The surface that the binder covers on this target, a CAP domain-containing protein from Halomonas glaciei, is assembled from helices, strands and the loops between them. It mixes aromatic and aliphatic side chains with a few polar and charged ones. The binder is a helical minibinder of 72 residues. All structures here are computed, and each change in binding is a prediction rather than a measurement.

Target sequence: MHCQLSKQWDGFLPIAYRHGDQRFEAVEALVWSCKLEAAAESHSQDMAANDYFSHTGPNGAGIEQRVDNQDYVWQAVGENIAAGHTSVSAMVGGWLESPGHCRHIMNDTFTEMGMAKAEDSESRYSTYWTQTLGNPR

Starting binder: MTEEEFLMFLGFAYLLSSGFGNEKYMKIVAKVYKESKTIDEFIEKLKELAKTYPEYKKVIEKHIKFYEKIKQ

Folding the sequences together gives this model.
């Protein structure tokens, strides 16, 4: 469902600008991956349904198994999880306020991403979020 | 995830891409992003930032165009 609404954003890559002494550097945007979104959705749903908050599921499964299950062929994968947030901006807002941290994330290995949320009112945190990052082979 | 949450997440990814290398700009925009719950609210706050920081007006206008396009 959500993946049918997803689009590749490479046509809107920022270009360098100069104003006074300041230069805005362009970097390639992360591309949305339906397979990484599906892996993220699987993990968020599992955390919500089984009321846990961890990169490792109750049966020991990690991100590698989750992306492999979606037939994503990768050189590198990474995962971020969050719980209890009611908005995307609250969830990621702290990272945006740390430009050095954000720069390392964006400058690193990953060129693709997906994200998903799950809700379960019976669970401890109610909302569970997974961002899955990847660099395809 | 709702359509609004998806749009806000795409905005996060684009903001990281477009603000790289200018820490003052990124901090100013990230503050209003954190305060916004919808993409419409974020766009309105960006319009006010362009008035407050004319030196960033052109890059802000490109951000607004991107966000208006993903809404459609």
């Amino acid at each position: 469902m959500h993946c049918q609404l997803s689009k590749q954003w490479d046509g809107f890559l920022p270009i360098a600008y100069r104003h006074g002494d300041q230069r805005f550097e362009a970097v390639e945007a992360l591309v949305w991956s339906c397979k990484l979104e599906a892996a993220a959705e699987s993990h968020s749903q599992d955390m919500a349904a089984n009321d846990y908050f961890s990169h490792t599921g109750p049966n020991g499964a990690g991100i590698e198994q989750r992306v492999d299950n979606q037939d994503y062929v990768w050189q590198a994968v990474g995962e971020n999880i969050a719980a209890g947030h009611t908005s995307v901006s609250a969830m990621v807002g702290g990272w945006l306020e740390s430009p050095g941290h954000c720069r390392h994330i964006m400058n690193d290995t990953f060129t693709e991403m997906g994200m998903a949320k799950a809700e379960d009112s019976e669970s401890r945190y109610s909302t569970y979020w997974t961002q899955t990052l990847g660099n395809p082979r | 995830m709702t359509e609004e949450e998806f749009l806000m997440f795409l905005g996060f990814a684009y903001l990281l891409s477009s603000g790289f290398g200018n820490e003052k700009y990124m901090k100013i925009v990230a503050k209003v992003y954190k305060e916004s719950k919808t993409i419409d609210e974020f766009i309105e706050k960006l319009k006010e930032l362009a008035k407050t920081y004319p030196e960033y007006k052109k890059v802000i206008e490109k951000h607004i165009k991107f966000y208006e396009k993903i809404k459609q």

On the target, a helical stretch from Val88 to Glu97 supplies part of the surface, along with Cys102, Ile105 and Met106. Strands contribute Tyr17, Met113, Met115 and Lys117, while loops contribute Val27, Glu28, Leu30 and Trp32.

Every swap is made in the binder, and every trial is compared with the reference, the best design so far. The first reference is the starting binder, which the modelling cannot place on the target with confidence.

## Trial 1: A30N and Y56T

Combining A30N in the second helix with Y56T in a loop is predicted to impair binding. One swap adds a polar amide and the other removes an aromatic ring. The binder has no reliable placement before or after, so there are no contacts to explain the result. Neither swap is kept.

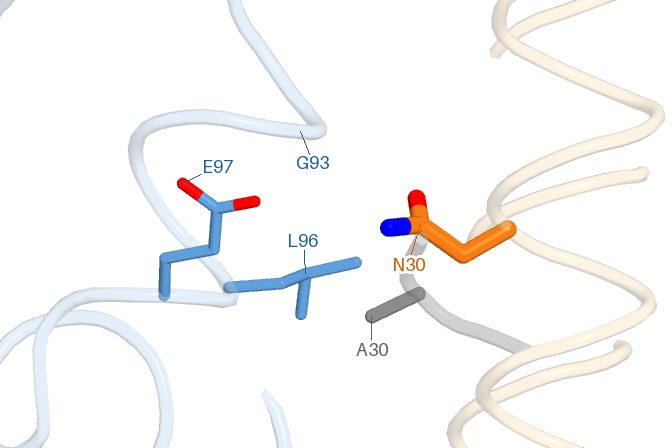
Close-up of A30N near target Gly93, Leu96 and Glu97, with the old side chain in gray, the new one in orange and the target's residues in blue. Throughout, dashed lines are the polar contacts of just the one model drawn; the description keeps to bonds found in a majority of the models.

## Trial 2: K62L and K69F

With K62L and K69F, both in the fourth helix, predicted affinity decreases. Two positive charges give way to hydrophobic side chains, yet the binder still finds no definite site. The starting design remains the reference.

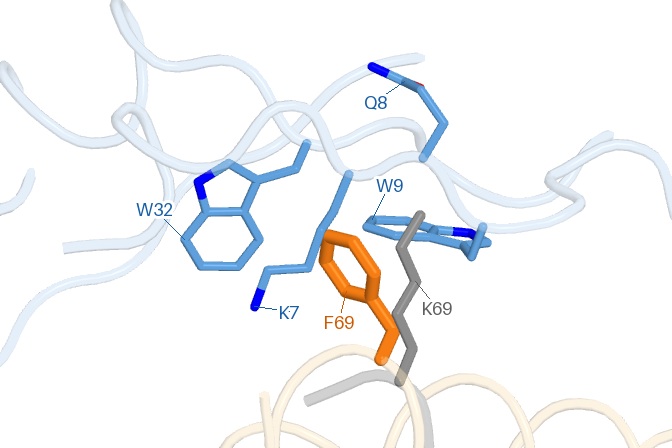
K69F with target Lys7, Gln8, Trp9 and Trp32, the old binder laid onto the new pose.

## Trial 3: E3L

E3L, near the beginning of the first helix, gives a predicted loss. Leucine removes a negative charge, but with the binder's position uncertain in both versions, the loss cannot be traced to any interaction. The swap is set aside.

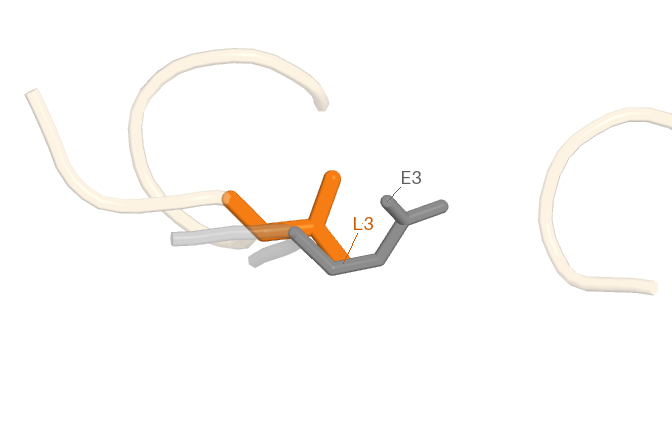
E3L, with the old binder laid onto the new pose and no target residue close enough to draw.

## Trial 4: M8G and M26I

The pair M8G and M26I, in the first and second helices respectively, lowers predicted affinity. Glycine and the β-branched isoleucine generally suit a helix less well than methionine does. That may contribute, although there is no trustworthy interface to inspect. Both methionines stay.

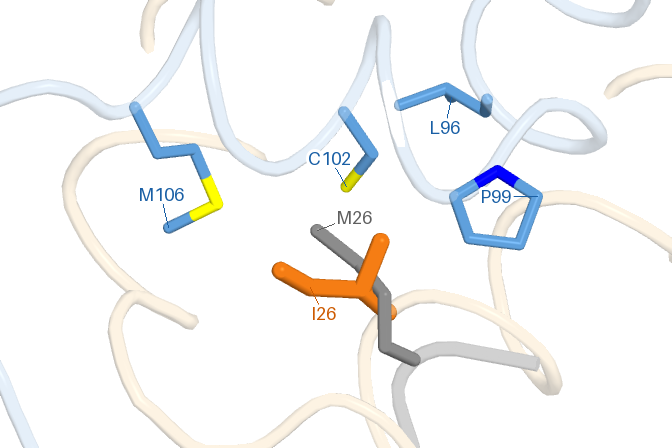
M26I with target Leu96, Pro99, Cys102 and Met106.

## Trial 5: L16E and S18N

For L16E and S18N, late in the first helix, the result is a predicted loss. An acid replaces a hydrophobic side chain and an amide replaces a small hydroxyl. The binder remains unplaced, so the cause is unclear, and the reference stands.

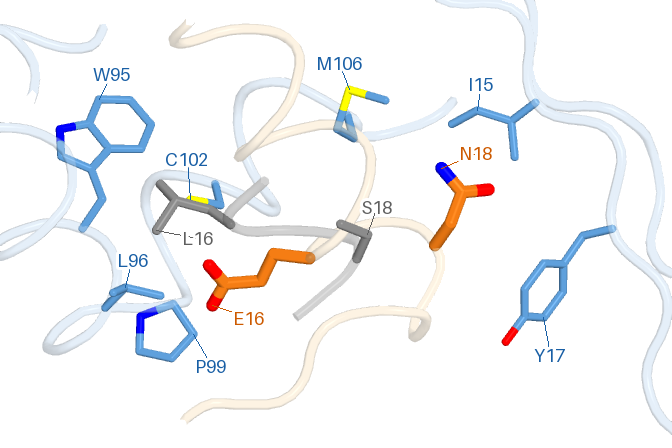
L16E and S18N with target residues including Tyr17, Trp95, Leu96 and Met106, the old binder laid onto the new pose.

## Trial 6: M8K and N22D

M8K in the first helix and N22D in the following loop are together predicted to impair binding. They introduce opposite charges without producing a credible binding mode. Neither can be singled out as the cause, and both are dropped.

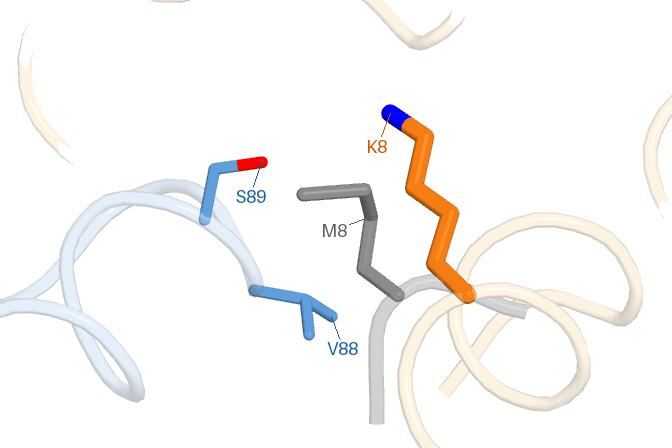
M8K beside target Val88 and Ser89.

## Trial 7: E3L and E23R

When E3L is joined by E23R in the second helix, predicted affinity decreases. The binder becomes more positive, but how it would sit on the target is still unresolved. The starting sequence continues as the reference.

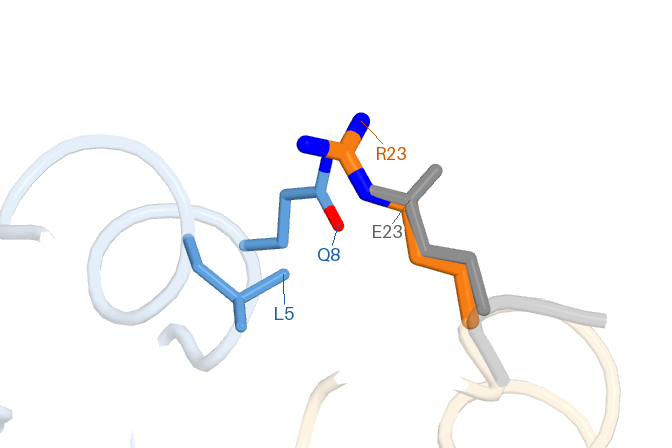
E23R with target Leu5 and Gln8, the old binder laid onto the new pose.

## Trial 8: V59F

V59F, in the fourth helix, leaves predicted affinity about the same. The new ring lies against target Tyr17 and Phe24, whereas the valine version had no dependable pose. Aromatic neighbors are natural partners for phenylalanine, but this contact brings no clear benefit, and the swap is not adopted.

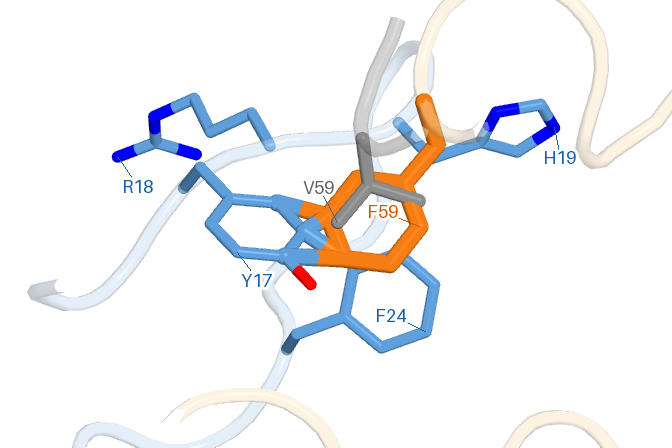
V59F among target Tyr17, Arg18, His19 and Phe24.

## Trial 9: A13V and S17R

A13V and S17R, one turn apart in the first helix, bring a large predicted gain. The previously unplaced binder now takes up a defined position. Its Val13 rests on target Met113. Its Arg17 runs along target Val27, Leu30 and Ile105 and hydrogen-bonds to the backbone of Glu28, Ile105, Asn107 and Phe110.

Arginine fits such a site because its long carbon stem can lie against hydrophobic groups while its guanidinium tip donates hydrogen bonds to backbone carbonyls. This plausibly fixes the helix in place, though the trial cannot divide the credit between the swaps. Both enter the new reference.

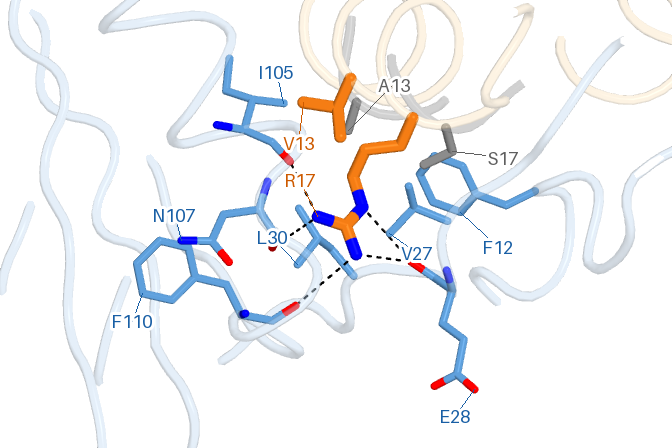
S17R and A13V with target Phe12, Val27, Glu28, Leu30, Ile105, Asn107 and Phe110.

## Trial 10: L10I and R17S

Predicted affinity falls sharply with L10I and R17S, both in the first helix. In the reference, binder Leu10 contacts target Trp9 and Trp32, and binder Arg17 reaches the target backbone. After the swaps, the defined pose is gone even though Val13 remains. Serine is probably too short to stand in for arginine, but the altered branching at position 10 could also matter. Both swaps are discarded.

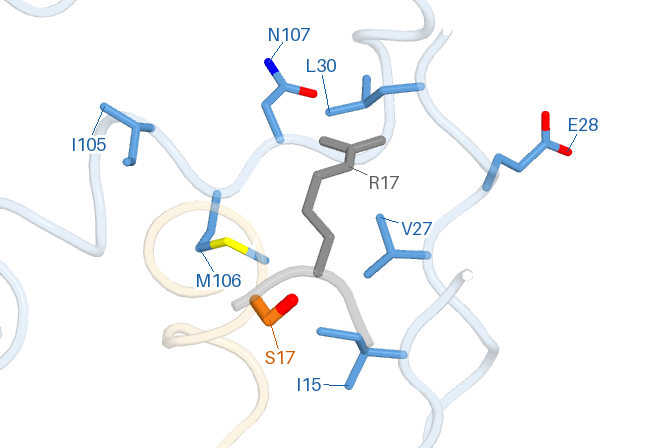
R17S with target residues including Val27, Glu28, Leu30, Ile105 and Asn107.

## Trial 11: S18Y and E55L

S18Y in the first helix, together with E55L in a loop, is predicted to impair binding. Binder Ser18 had no lasting contact with the target, while the tyrosine lies against target Pro14 and Ala29 and hydrogen-bonds to the Ala29 backbone. Binder Ile70 also picks up target Trp9, and position 55 makes no persistent contact in either form. These additions do not explain the loss, a reminder that more contacts need not mean a better design. The reference is unchanged.

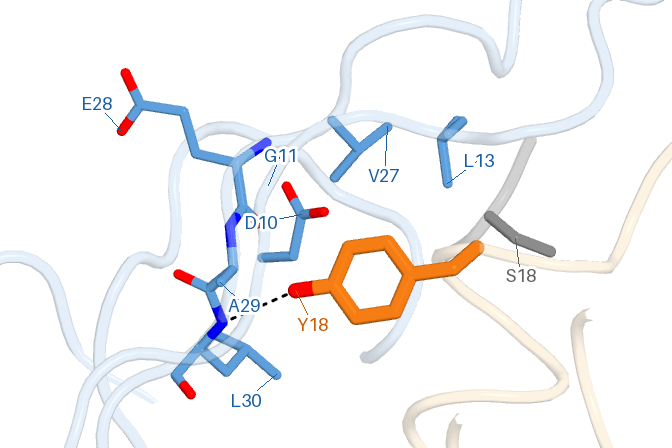
S18Y with target residues including Leu13, Val27, Glu28, Ala29 and Leu30.

## Trial 12: V13E and R17Q

A large predicted loss follows from V13E and R17Q, and the binder can no longer be positioned reliably. Glutamate puts a charge where valine met the nonpolar target Met113. Glutamine can donate hydrogen bonds, but it is shorter than arginine and lacks its charge. Either mismatch could be responsible, and neither swap is retained.

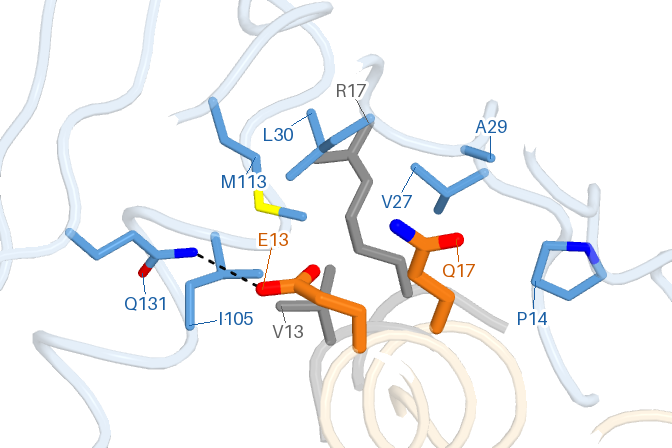
R17Q and V13E with target residues including Val27, Leu30, Ile105, Met113 and Gln131.

## Trial 13: F12M

With F12M alone, in the middle of the first helix, predicted affinity decreases. Binder Phe12 covers target Val92, Trp95, Leu96 and Ile105, while methionine keeps only Val92 and Leu96. Binder Phe9 also loses touch with target Trp95. In this design the slimmer side chain seems to fill the hydrophobic patch less completely, and the reference keeps its phenylalanine.

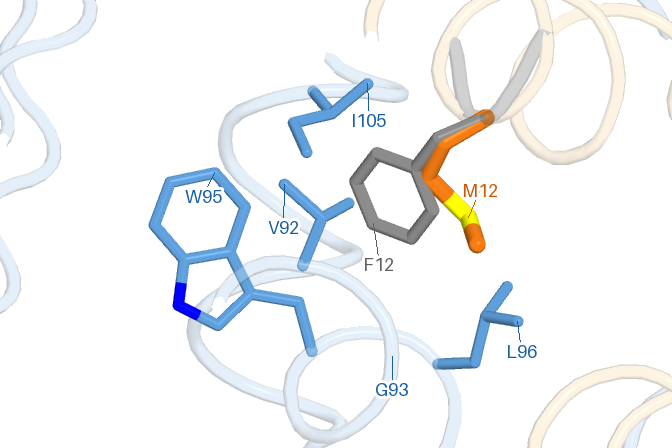
F12M with target Val92, Gly93, Trp95, Leu96 and Ile105.

## Trial 14: E3L and F6L

Together, E3L and F6L at the start of the first helix are predicted to improve binding. Binder Glu3 only grazed target His2, and Leu3 just brushes target Leu5. Binder Leu6 keeps the contacts that phenylalanine made with target His2 and Trp32, while binder Leu7 newly meets target Trp9.

A smaller side chain at position 6 may let this end of the helix settle more closely, but neither swap is isolated here. The earlier predicted losses involving E3L came in a binder with no defined pose, so they say little about this interface. Both swaps carry forward.

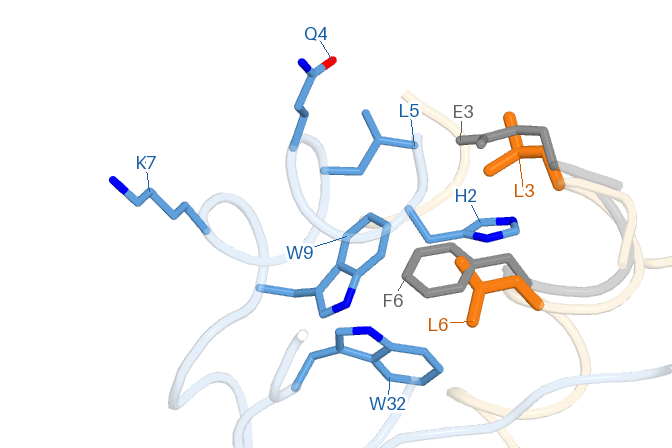
F6L and E3L with target His2, Gln4, Leu5, Lys7, Trp9 and Trp32.

## Trial 15: R17L

On its own, R17L causes a large drop in predicted affinity. Binder Arg17 had combined packing on target Val27, Leu30 and Ile105 with hydrogen bonds to the surrounding backbone, and with leucine the binder loses its defined pose altogether. Leucine offers a hydrophobic surface but has neither the reach nor the hydrogen-bond donors of arginine. This single swap shows that the modelled interface depends on Arg17, which stays.

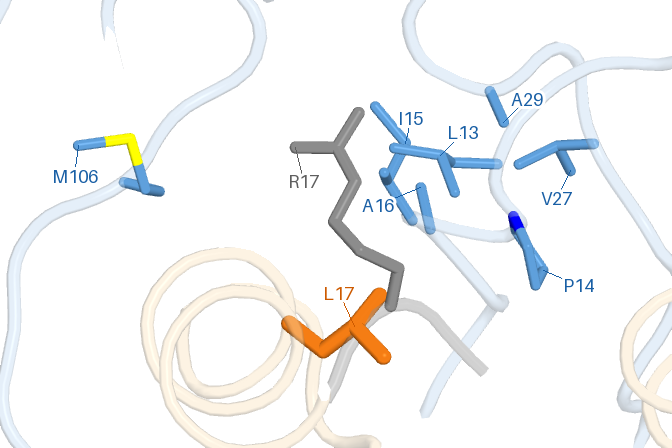
R17L with target residues including Pro14, Ile15, Val27, Ala29 and Met106.

## Trial 16: F20M

F20M, in the loop after the first helix, yields a predicted gain. Neither side chain holds a consistent contact with the target in this comparison. The differences appear nearby, where binder Leu15 and Met26 both come to rest on target Leu96. The effect may therefore be indirect, with a more flexible loop residue allowing the flanking helices to adjust. Met20 joins the reference.

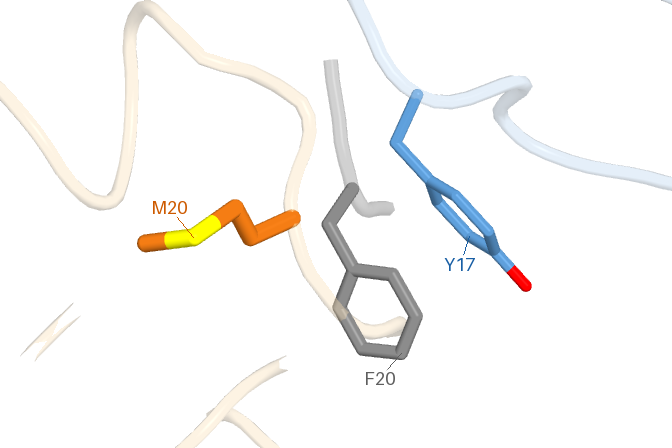
F20M near target Tyr17.

## Trial 17: M8L and F12M

Predicted affinity increases when M8L and F12M are made together in the first helix. Binder Leu8 retains target Val88 but gives up the contact methionine had with Ser89. Binder Met12 loses the ring's contact with target Trp95 and holds on to Val92, Leu96 and Ile105. Elsewhere, binder Phe9 leaves target Val88, and binder Leu15 and Met26 leave target Leu96.

The contacts do not readily account for the improvement. Met12 now reaches Ile105, which it missed in trial 13, so its fit may depend on its neighbors. Because the reference has also changed since then, M8L cannot be given the credit by itself. Both swaps are kept.

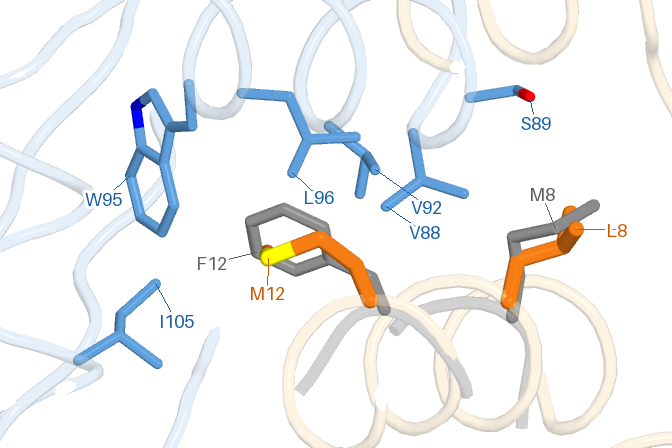
F12M and M8L with target Val88, Ser89, Val92, Trp95, Leu96 and Ile105.

## Trial 18: E5D and R17Q

E5D and R17Q are predicted to impair binding severely, leaving no well-defined pose. In the reference, binder Glu5 leans on target Val88 and forms a salt bridge with Lys117. Aspartate preserves the charge but shortens its reach. Glutamine again removes the guanidinium group at position 17, a likely cause given trial 15, so the separate effect of E5D is unknown. Neither swap is taken up.

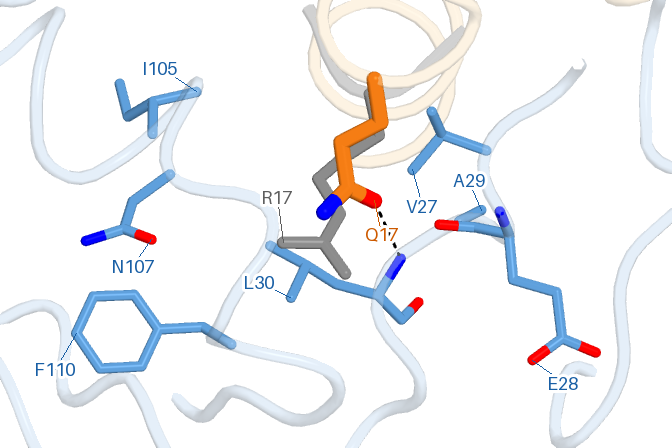
R17Q with target Val27, Glu28, Ala29, Leu30, Ile105, Asn107 and Phe110.

## Trial 19: F9I and Y33I

F9I in the first helix and Y33I in the second produce a large predicted loss. Binder Phe9 sat among target Met91, Trp95, Met113, Met115 and Gln131. Isoleucine keeps only Met91 and Met115 of these, turning to Val88 and Trp129. Binder Tyr33 covered target Val92 and Leu96 and made a backbone hydrogen bond to Ser89, whereas isoleucine simply rests against Ser89.

The whole binder shifts. Its Tyr14, Phe66 and Ile70 meet target Trp9, while its Met12 loses target Leu96 and Ile105 and its Ala30 loses target Gly93. The broad rings probably help seat both helices, though their roles cannot be separated here. The reference keeps both.

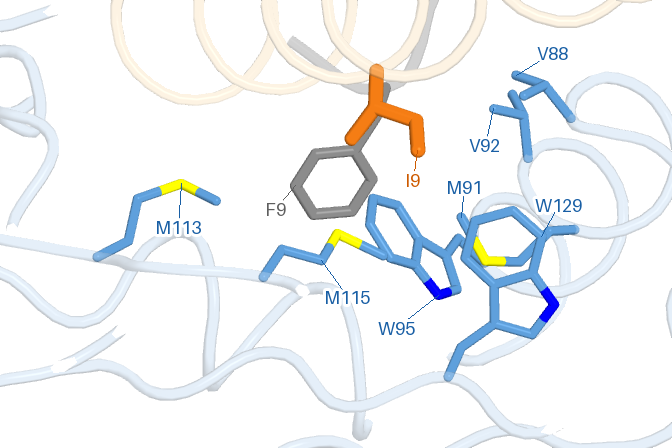
F9I with target Val88, Met91, Val92, Trp95, Met113, Met115 and Trp129.

## The final design

The best design is the one from trial 17, carrying E3L, F6L, M8L, F12M, A13V, S17R and F20M. It shows a large predicted gain over the start, and its interface is modelled with confidence.

Final binder: MTLEELLLFLGMVYLLRSGMGNEKYMKIVAKVYKESKTIDEFIEKLKELAKTYPEYKKVIEKHIKFYEKIKQ

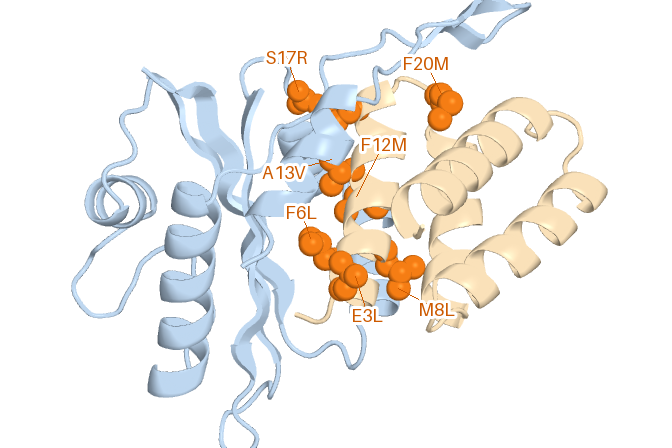
The whole final complex, with the target in pale blue, the binder in pale orange and the side chains that differ from the start as orange spheres.

## What this target wants from a binder

The predictions favor an interface carried by the binder's first helix, with arginine at position 17 lying along target Val27, Leu30 and Ile105 and bonding to the nearby backbone. Every design that replaces this arginine with serine, glutamine or leucine loses its defined pose.

They also favor a hydrophobic face along that helix. Binder Phe9 occupies the patch around target Met91, Trp95 and Met115, Val13 meets target Met113, and Leu16 lies against target Leu96, Cys102, Ile105 and Met106. Binder Leu6 and Leu10 cover target Trp32 and Trp9 respectively. Position 12 suits a sizable nonpolar side chain, with the choice between methionine and phenylalanine depending on the rest of the design. In the next loop, methionine is preferred to phenylalanine at position 20, and in the final model it touches target Tyr17.

The second helix adds Tyr33 against target Val92 and Leu96. Salt bridges join binder Glu5 to target Lys117 and binder Lys34 to target Glu97, though neither is tested alone.

The predictions argue against giving up Arg17, against trading both rings at positions 9 and 33 for isoleucine, and, more tentatively, against a charge at position 13. They favor keeping the arginine and its hydrophobic neighbors well seated over adding bulky side chains merely to make new contacts.